# Fitting an antibody to Arabidopsis GNAT10

The starting design is an antibody Fv modelled across helices and neighbouring loops of GCN5-related N-acetyltransferase 10 (GNAT10), a chloroplast protein from Arabidopsis thaliana.

Target sequence: CASTESLTSLTQNNAAEIELKYLVSQHGWDVRRLNRDDEDEIRRVSLVQAEAFHIPLALFDDFFFMFFQAEVLSALLYKLKNSPPDRYACLVAEQTSETETLSSSSVVGVVDVTAQTESSVLRYFPGVEEYLYVSGLAVSKSQRRKKMASTLLKACDVLCYLWGFKLLALRAYEDDAAARNLYSNAGYSVVETDPLWTSTWIGRKRRVLMSKRFS

Starting design: VH: EVQLVESGGGLVQPGGSLRLSCAASGFTFSDYYIHWVRQAPGKGLEWVAYISDSGSYTYYADSVKGRFTISADTSKNTAYLQMNSLRAEDTAVYYCAREWELPDAFDIWGQGTLVTVSS VL: DIQMTQSPSSLSASVGDRVTITCRASQSISSYLAWYQQKPGKAPKLLIYAASSLQSGVPSRFSGSRSGTDFTLTISSLQPEDFATYYCQQSYSTPYTFGQGTKVEIK

Predicted starting complex, target first:
Amino acid sequence: CASTESLTSLTQNNAAEIELKYLVSQHGWDVRRLNRDDEDEIRRVSLVQAEAFHIPLALFDDFFFMFFQAEVLSALLYKLKNSPPDRYACLVAEQTSETETLSSSSVVGVVDVTAQTESSVLRYFPGVEEYLYVSGLAVSKSQRRKKMASTLLKACDVLCYLWGFKLLALRAYEDDAAARNLYSNAGYSVVETDPLWTSTWIGRKRRVLMSKRFS
Amino acid sequence: EVQLVESGGGLVQPGGSLRLSCAASGFTFSDYYIHWVRQAPGKGLEWVAYISDSGSYTYYADSVKGRFTISADTSKNTAYLQMNSLRAEDTAVYYCAREWELPDAFDIWGQGTLVTVSS
Amino acid sequence: DIQMTQSPSSLSASVGDRVTITCRASQSISSYLAWYQQKPGKAPKLLIYAASSLQSGVPSRFSGSRSGTDFTLTISSLQPEDFATYYCQQSYSTPYTFGQGTKVEIK
């Protein structure tokens, strides 16, 4: 009910205003850009990412998690500081609330979207010069309710349209059937699997390149 | 055997009320969004409302907003549609449907229950 | 609201014919489109989701495709059980909306 107003308040020449509007409000989820001026939100996003991608160790895990979270936070701050606003976005999901509290920052899901020109992707798409890469899709363990991840992916589609791109791309681990089904059901198709020899490296899993075309 | 069964339809006068039930079996009810879709005699499908898997979020078509209320009782695996201030144009077969987690499609439908609003 | 314009409103065809039904969205809906089959007196049945993905248990003669905002349901070789009404439905944004339907009849 609010989606049209969110889009109509955006100007084509002011990417900073895009950061303040919901890209998708659906299924009880609101998805917007991370507020780069909100230090508490940035830390919360880094926690969601760190918890989702941390590989637990048998010993001293709390210690290594703190290092990992610090690295995730540092990387996020670097991207926010050094990326053009129409070539990088950190999208955040929060539960739709009928009570509009001003300081409420209840981010429970995140995804990164980055404009890229890597030949490892472009070689499969003649005539395409750049694409949007979807990465870092993460959902808080305590809030893994239905439709959050799919609503984040729908927001990636909206951003792809708004930025004028024709191709979305991502990689999923070959053995992660849940992620592959999520992306396939969102309209992504497999393009290429990592070469077999990469699976012999200790701790390295093979990935599949998946893409979604808009034209 | 995944199943949705509607009940509660019938004949009612304009301005009256009815409560429809949608009983679920064969799946975890709280994992899915439940929708109501209606079809007037000889006409196409019209989406009416949905309730989220937690029951905390609801959304209504403009044609029924303020008159219909969707709710759910997870302990009974049942969704409800309370229809108030009924009008002749609300006459339809009412279906409940399960929205698949992704890709936002209705993979299971009930058999429908007929609501007739006439004097 | 996103309007879904379905064409044709009806068609007559023979068993074995190739049948094509189109659905146009009033704005971009990405791949968030489903196709349903409905027989008289029965509930709709999901055929295609995500514009082109075939639902489990649906015969391979059904296929879906997208070109921009135009979506197509194709039945490659019509069977006797395929005479029904077909609906498209967008799930990109609320309110979800259906096409007006296409009735496929025996010629």

Antibody residues are marked HC (heavy chain) or LC (light chain) and numbered sequentially along each chain; unmarked residues belong to the target. Acidic side chains in HC CDR3 pair with Lys146, Lys147 and Lys154, while HC tyrosines gather around His27. The LC reaches Lys154, Asp157 and Lys212.

Each design modifies the best so far, called the template. All structures and outcomes here are computed predictions, and real binding may differ.

## HC CDR2 and the loops facing the helices

The first design combines HC Asp53Ser with LC Ser91Tyr, for a large predicted loss. In the template, HC Asp53 hydrogen-bonds to the Lys146 backbone, and the LC Ser91 backbone bonds to Lys154. The variant cannot be placed reliably, so the cause is unclear.

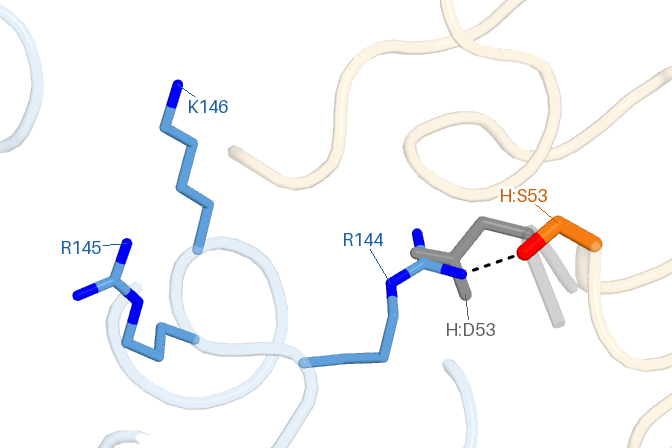
HC Asp53Ser beside Arg144, Arg145 and Lys146, with the old side chain gray, the new one orange and target residues blue. Only one of the repeated predictions is pictured each time, with dashes for its possible hydrogen bonds; some don't hold up in repeat predictions, and the text doesn't count them.

Pairing HC Asp53Ser with LC Ala50Tyr also underperforms badly in silico. LC Ala50, in CDR2, only grazes Asn185. A tyrosine ring may not fit there, though no dependable pose confirms this.

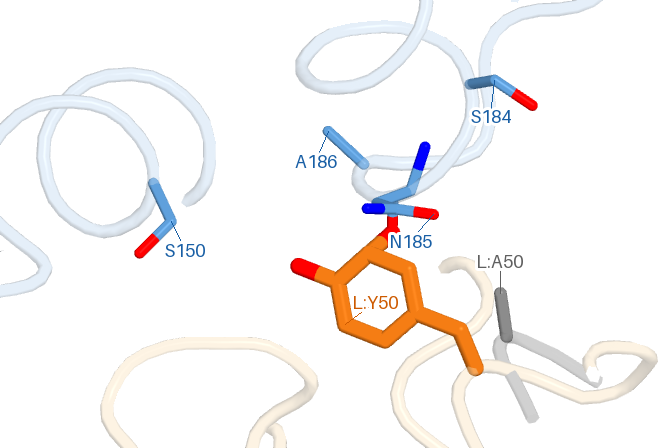
LC Ala50Tyr near Ser184, Asn185 and Ala186.

With HC Asp53Ser and HC Leu102Met, the modelled interaction gets much weaker. The original CDR3 leucine nestles against Ser150, Leu182 and Asn185. Flexible methionine might fill that space less well, but the pose is again uncertain.

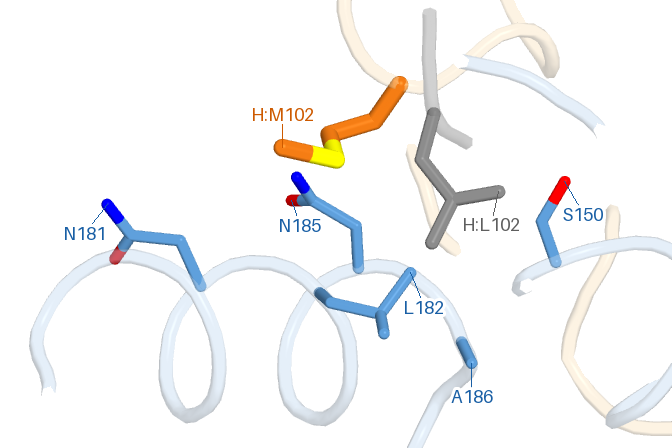
HC Leu102Met among Ser150, Leu182 and Asn185.

Combining HC Asp53Ser, HC Tyr59Ser, HC Glu101Asp and LC Tyr92Trp brings a large predicted gain, and this becomes the template. In LC CDR3, tryptophan keeps tyrosine's packing against Lys154 and Val158, extends it to Asp157 and Tyr161, and adds a backbone hydrogen bond to Gln26. HC Asp101 gives up the Lys146 salt bridge but bonds to the Lys147 backbone. HC Ser53 merely brushes Lys146, and HC position 59 makes no lasting contact either way. The broader ring is a plausible source of the gain, although no replacement is isolated.

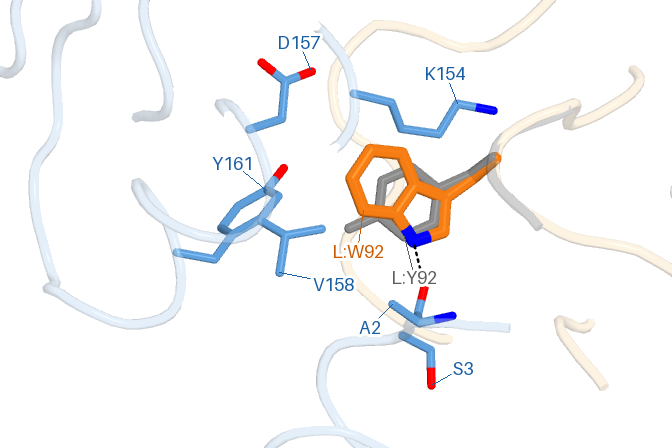
LC Tyr92Trp against Lys154, Asp157, Val158 and Tyr161.

## Acidic side chains at the basic patch

HC Ser54Asp with HC Asp104Glu leaves predicted affinity about the same, so the template stays. HC Asp54 gains a salt bridge to Lys146. HC Glu104 keeps the bridge to Lys154 but trades the one to Lys147 for hydrogen bonds with His27 and Ser150. These changes may offset each other.

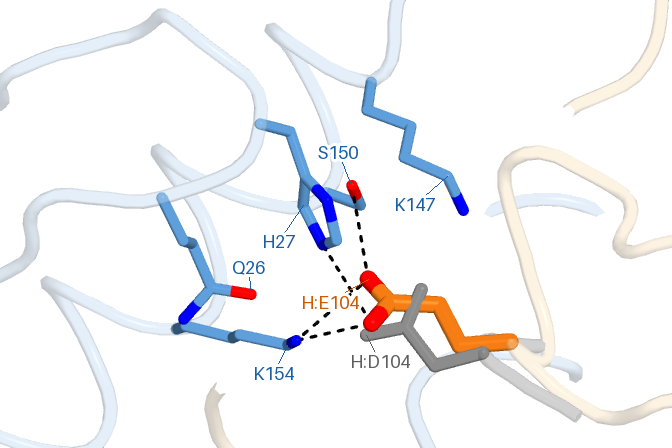
HC Asp104Glu near His27, Lys147, Ser150 and Lys154.

HC Ser52Asp alone makes a poorer predicted binder. This previously idle CDR2 position forms a salt bridge with Arg145, but HC Tyr33 also bonds to that arginine and loses its hold on His27. The new charge pair may not repay the rearrangement.

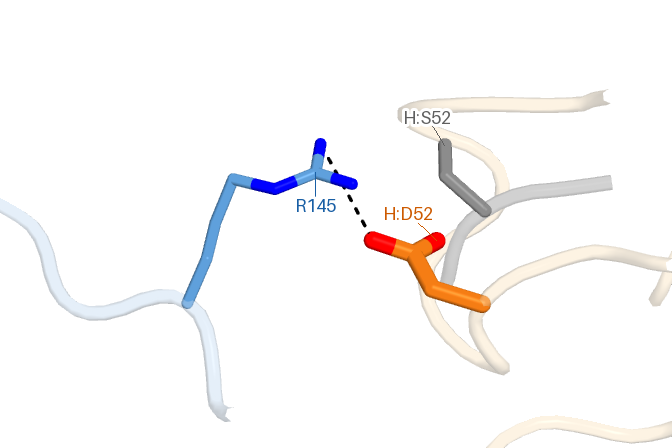
HC Ser52Asp beside Arg145.

By itself, HC Asp104Glu is expected to enhance affinity slightly, and it joins the template. The longer side chain retains the bridges to Lys147 and Lys154 while reaching Ser150, which may explain the benefit, though contacts around His27 also shift. By comparison, HC Ser54Asp seems to add nothing useful.

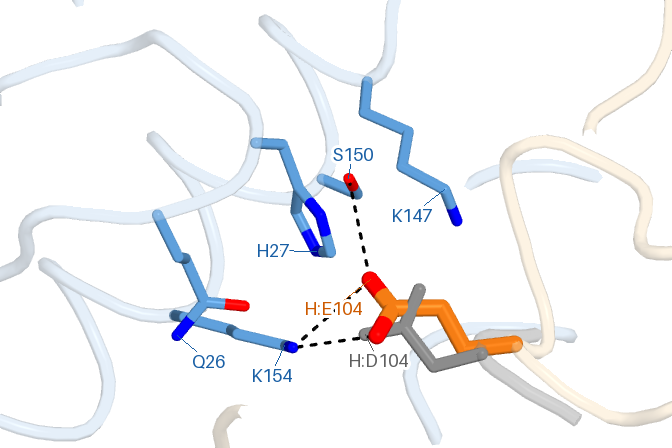
HC Asp104Glu with Lys147, Ser150 and Lys154.

## Around Asn185 and behind the contact surface

HC Pro103Asp with LC Ala50Thr produces a large predicted loss. Both new residues hydrogen-bond to Asn185, where the proline used to rest, but HC Leu102 loses its packing against Ser150 and Leu182. Proline restricts the backbone and may hold its neighbour in place.

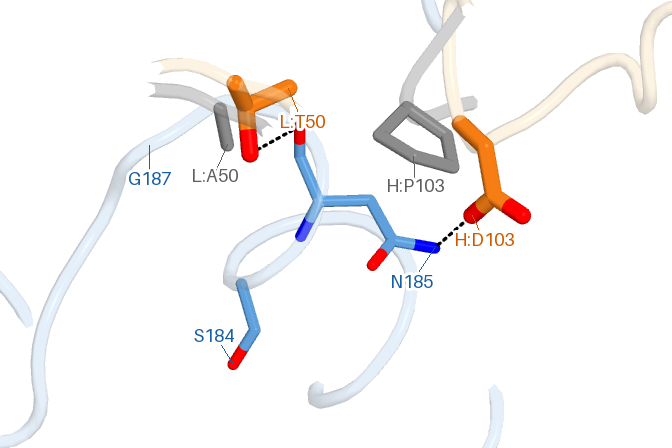
LC Ala50Thr and HC Pro103Asp around Ser184, Asn185 and Gly187.

The design with HC Ser59Asn, HC Pro103Tyr and LC Ala34Asn underperforms in silico. Neither asparagine engages the target steadily. The tyrosine still lies against Asn185 and adds a backbone bond to Lys147, yet HC Leu102 again slips off Ser150 and Leu182.

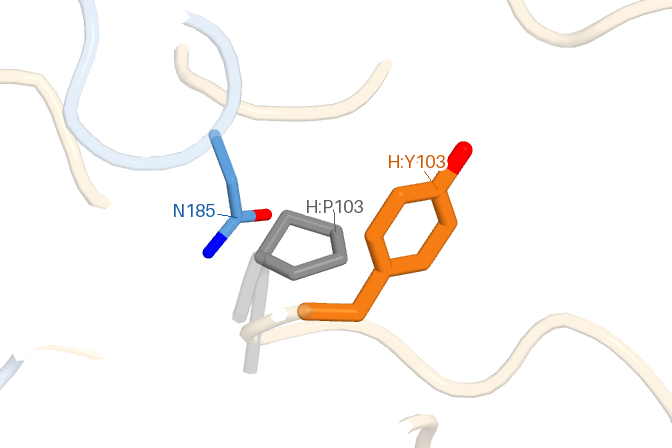
HC Pro103Tyr next to Asn185.

With just HC Ser59Asn and LC Ala34Asn, the modelled interaction gets slightly stronger, and both enter the template. Neither position has a lasting target contact before or after, so contacts do not explain the gain. The comparison does point to HC Pro103Tyr as the cause of the preceding loss.

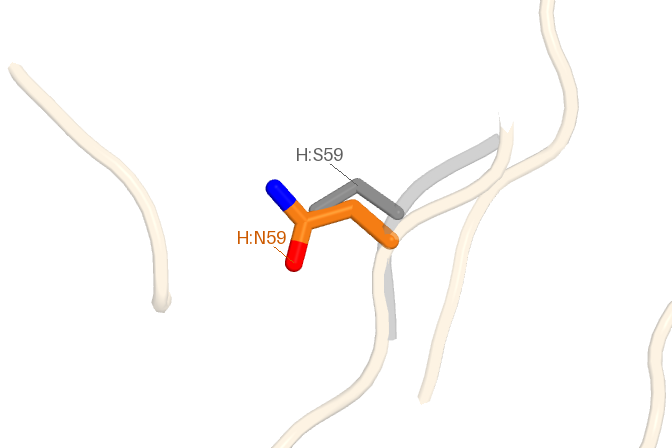
HC Ser59Asn, with no target residue near enough to draw.

## The CDR1 loops and their neighbours

HC Asp31Glu plus HC Asn59Asp is expected to reduce affinity slightly. Glutamate reaches a salt bridge with Arg145 that the template's aspartate lacks, while HC position 59 stays unengaged. Salt bridges exposed to water often contribute little, which may apply here, but either replacement could cause the loss.

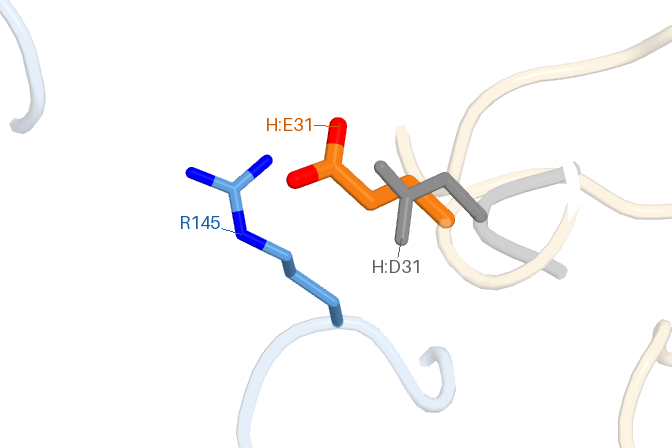
HC Asp31Glu beside Arg145.

LC Ser30Asp with LC Ala50Leu gives a far poorer predicted binder, with no reliable pose. In the template, LC Ser30 hydrogen-bonds to Asp157 and Lys212. An aspartate there could repel Asp157, while leucine could crowd the surface near Asn185.

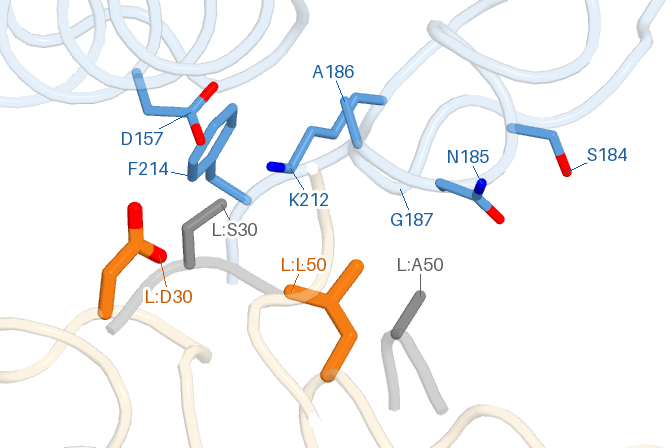
LC Ser30Asp and LC Ala50Leu near Asp157, Asn185 and Lys212.

A predicted loss follows from HC Asn59Asp together with LC Tyr32Phe. Phenylalanine lies against Lys154 as tyrosine does, and HC Asp59 only skims Ala2. LC CDR1 also picks up contacts near the start of the target chain. None of this clearly explains the decline.

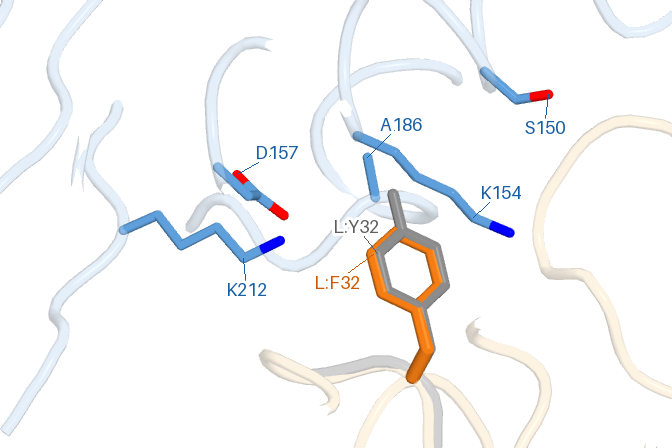
LC Tyr32Phe near Lys154, Asp157 and Lys212.

The combination of HC Tyr33Gln, LC Ala50Ser and LC Trp92Gln underperforms by a wide margin in silico. LC Gln92 preserves the backbone bonds but loses the ring's packing against Lys154, Asp157 and Val158. HC Gln33 still touches Lys147 but lacks tyrosine's bond to the Lys146 backbone. Losing these aromatic residues probably outweighs the new bond from LC Ser50 to the Asn185 backbone.

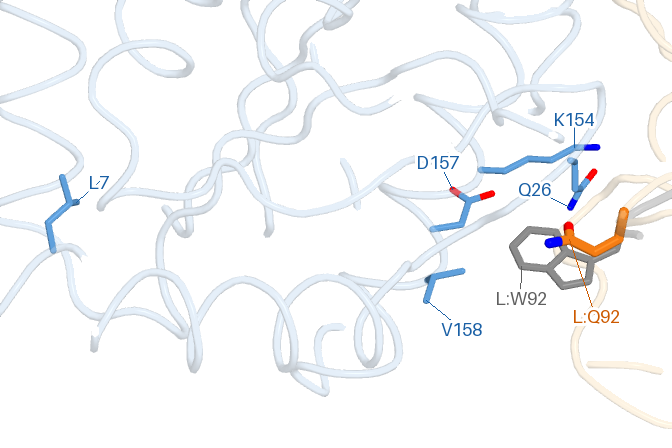
LC Trp92Gln facing Gln26, Lys154, Asp157 and Val158.

## The interface as a whole

The best design carries HC Asp53Ser, HC Tyr59Asn, HC Glu101Asp, HC Asp104Glu, LC Ala34Asn and LC Tyr92Trp. It is a far better predicted binder than the starting Fv, and its interface is modelled with confidence.

Final design: VH: EVQLVESGGGLVQPGGSLRLSCAASGFTFSDYYIHWVRQAPGKGLEWVAYISSSGSYTNYADSVKGRFTISADTSKNTAYLQMNSLRAEDTAVYYCAREWDLPEAFDIWGQGTLVTVSS VL: DIQMTQSPSSLSASVGDRVTITCRASQSISSYLNWYQQKPGKAPKLLIYAASSLQSGVPSRFSGSRSGTDFTLTISSLQPEDFATYYCQQSWSTPYTFGQGTKVEIK

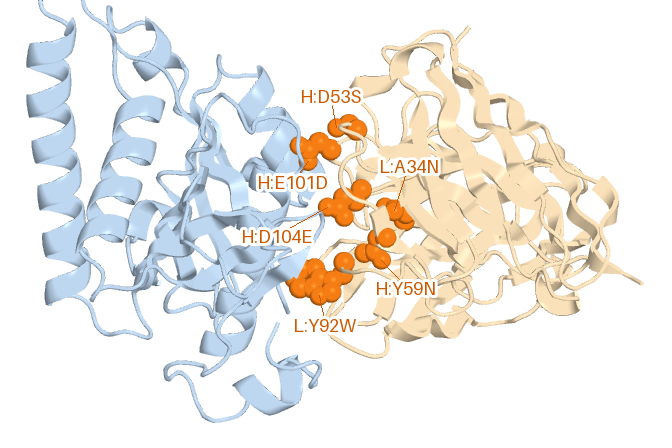
The final complex, with the target pale blue, the antibody pale orange and side chains that differ from the start as orange spheres.

The predictions favor a broad aromatic side chain at LC 92, covering Lys154, Asp157 and Val158, with a small, neutral hydrogen-bonding residue at LC 30 and tyrosine at LC 32. In HC CDR3, they favor glutamate at 99 and aspartate at 101 facing Lys147, glutamate at 104 facing Lys154, and leucine and proline at 102 and 103 against the helices. Tyrosines at HC 33, HC 50 and HC 57 cover Lys147 and His27.

They give no support to adding acids near Arg145 and Lys146 merely to form salt bridges, and they disfavor replacing HC Pro103 or trading aromatic packing for polar side chains. LC 50 looks safest as alanine, since every design that changes it shows a large predicted loss, though always alongside other replacements.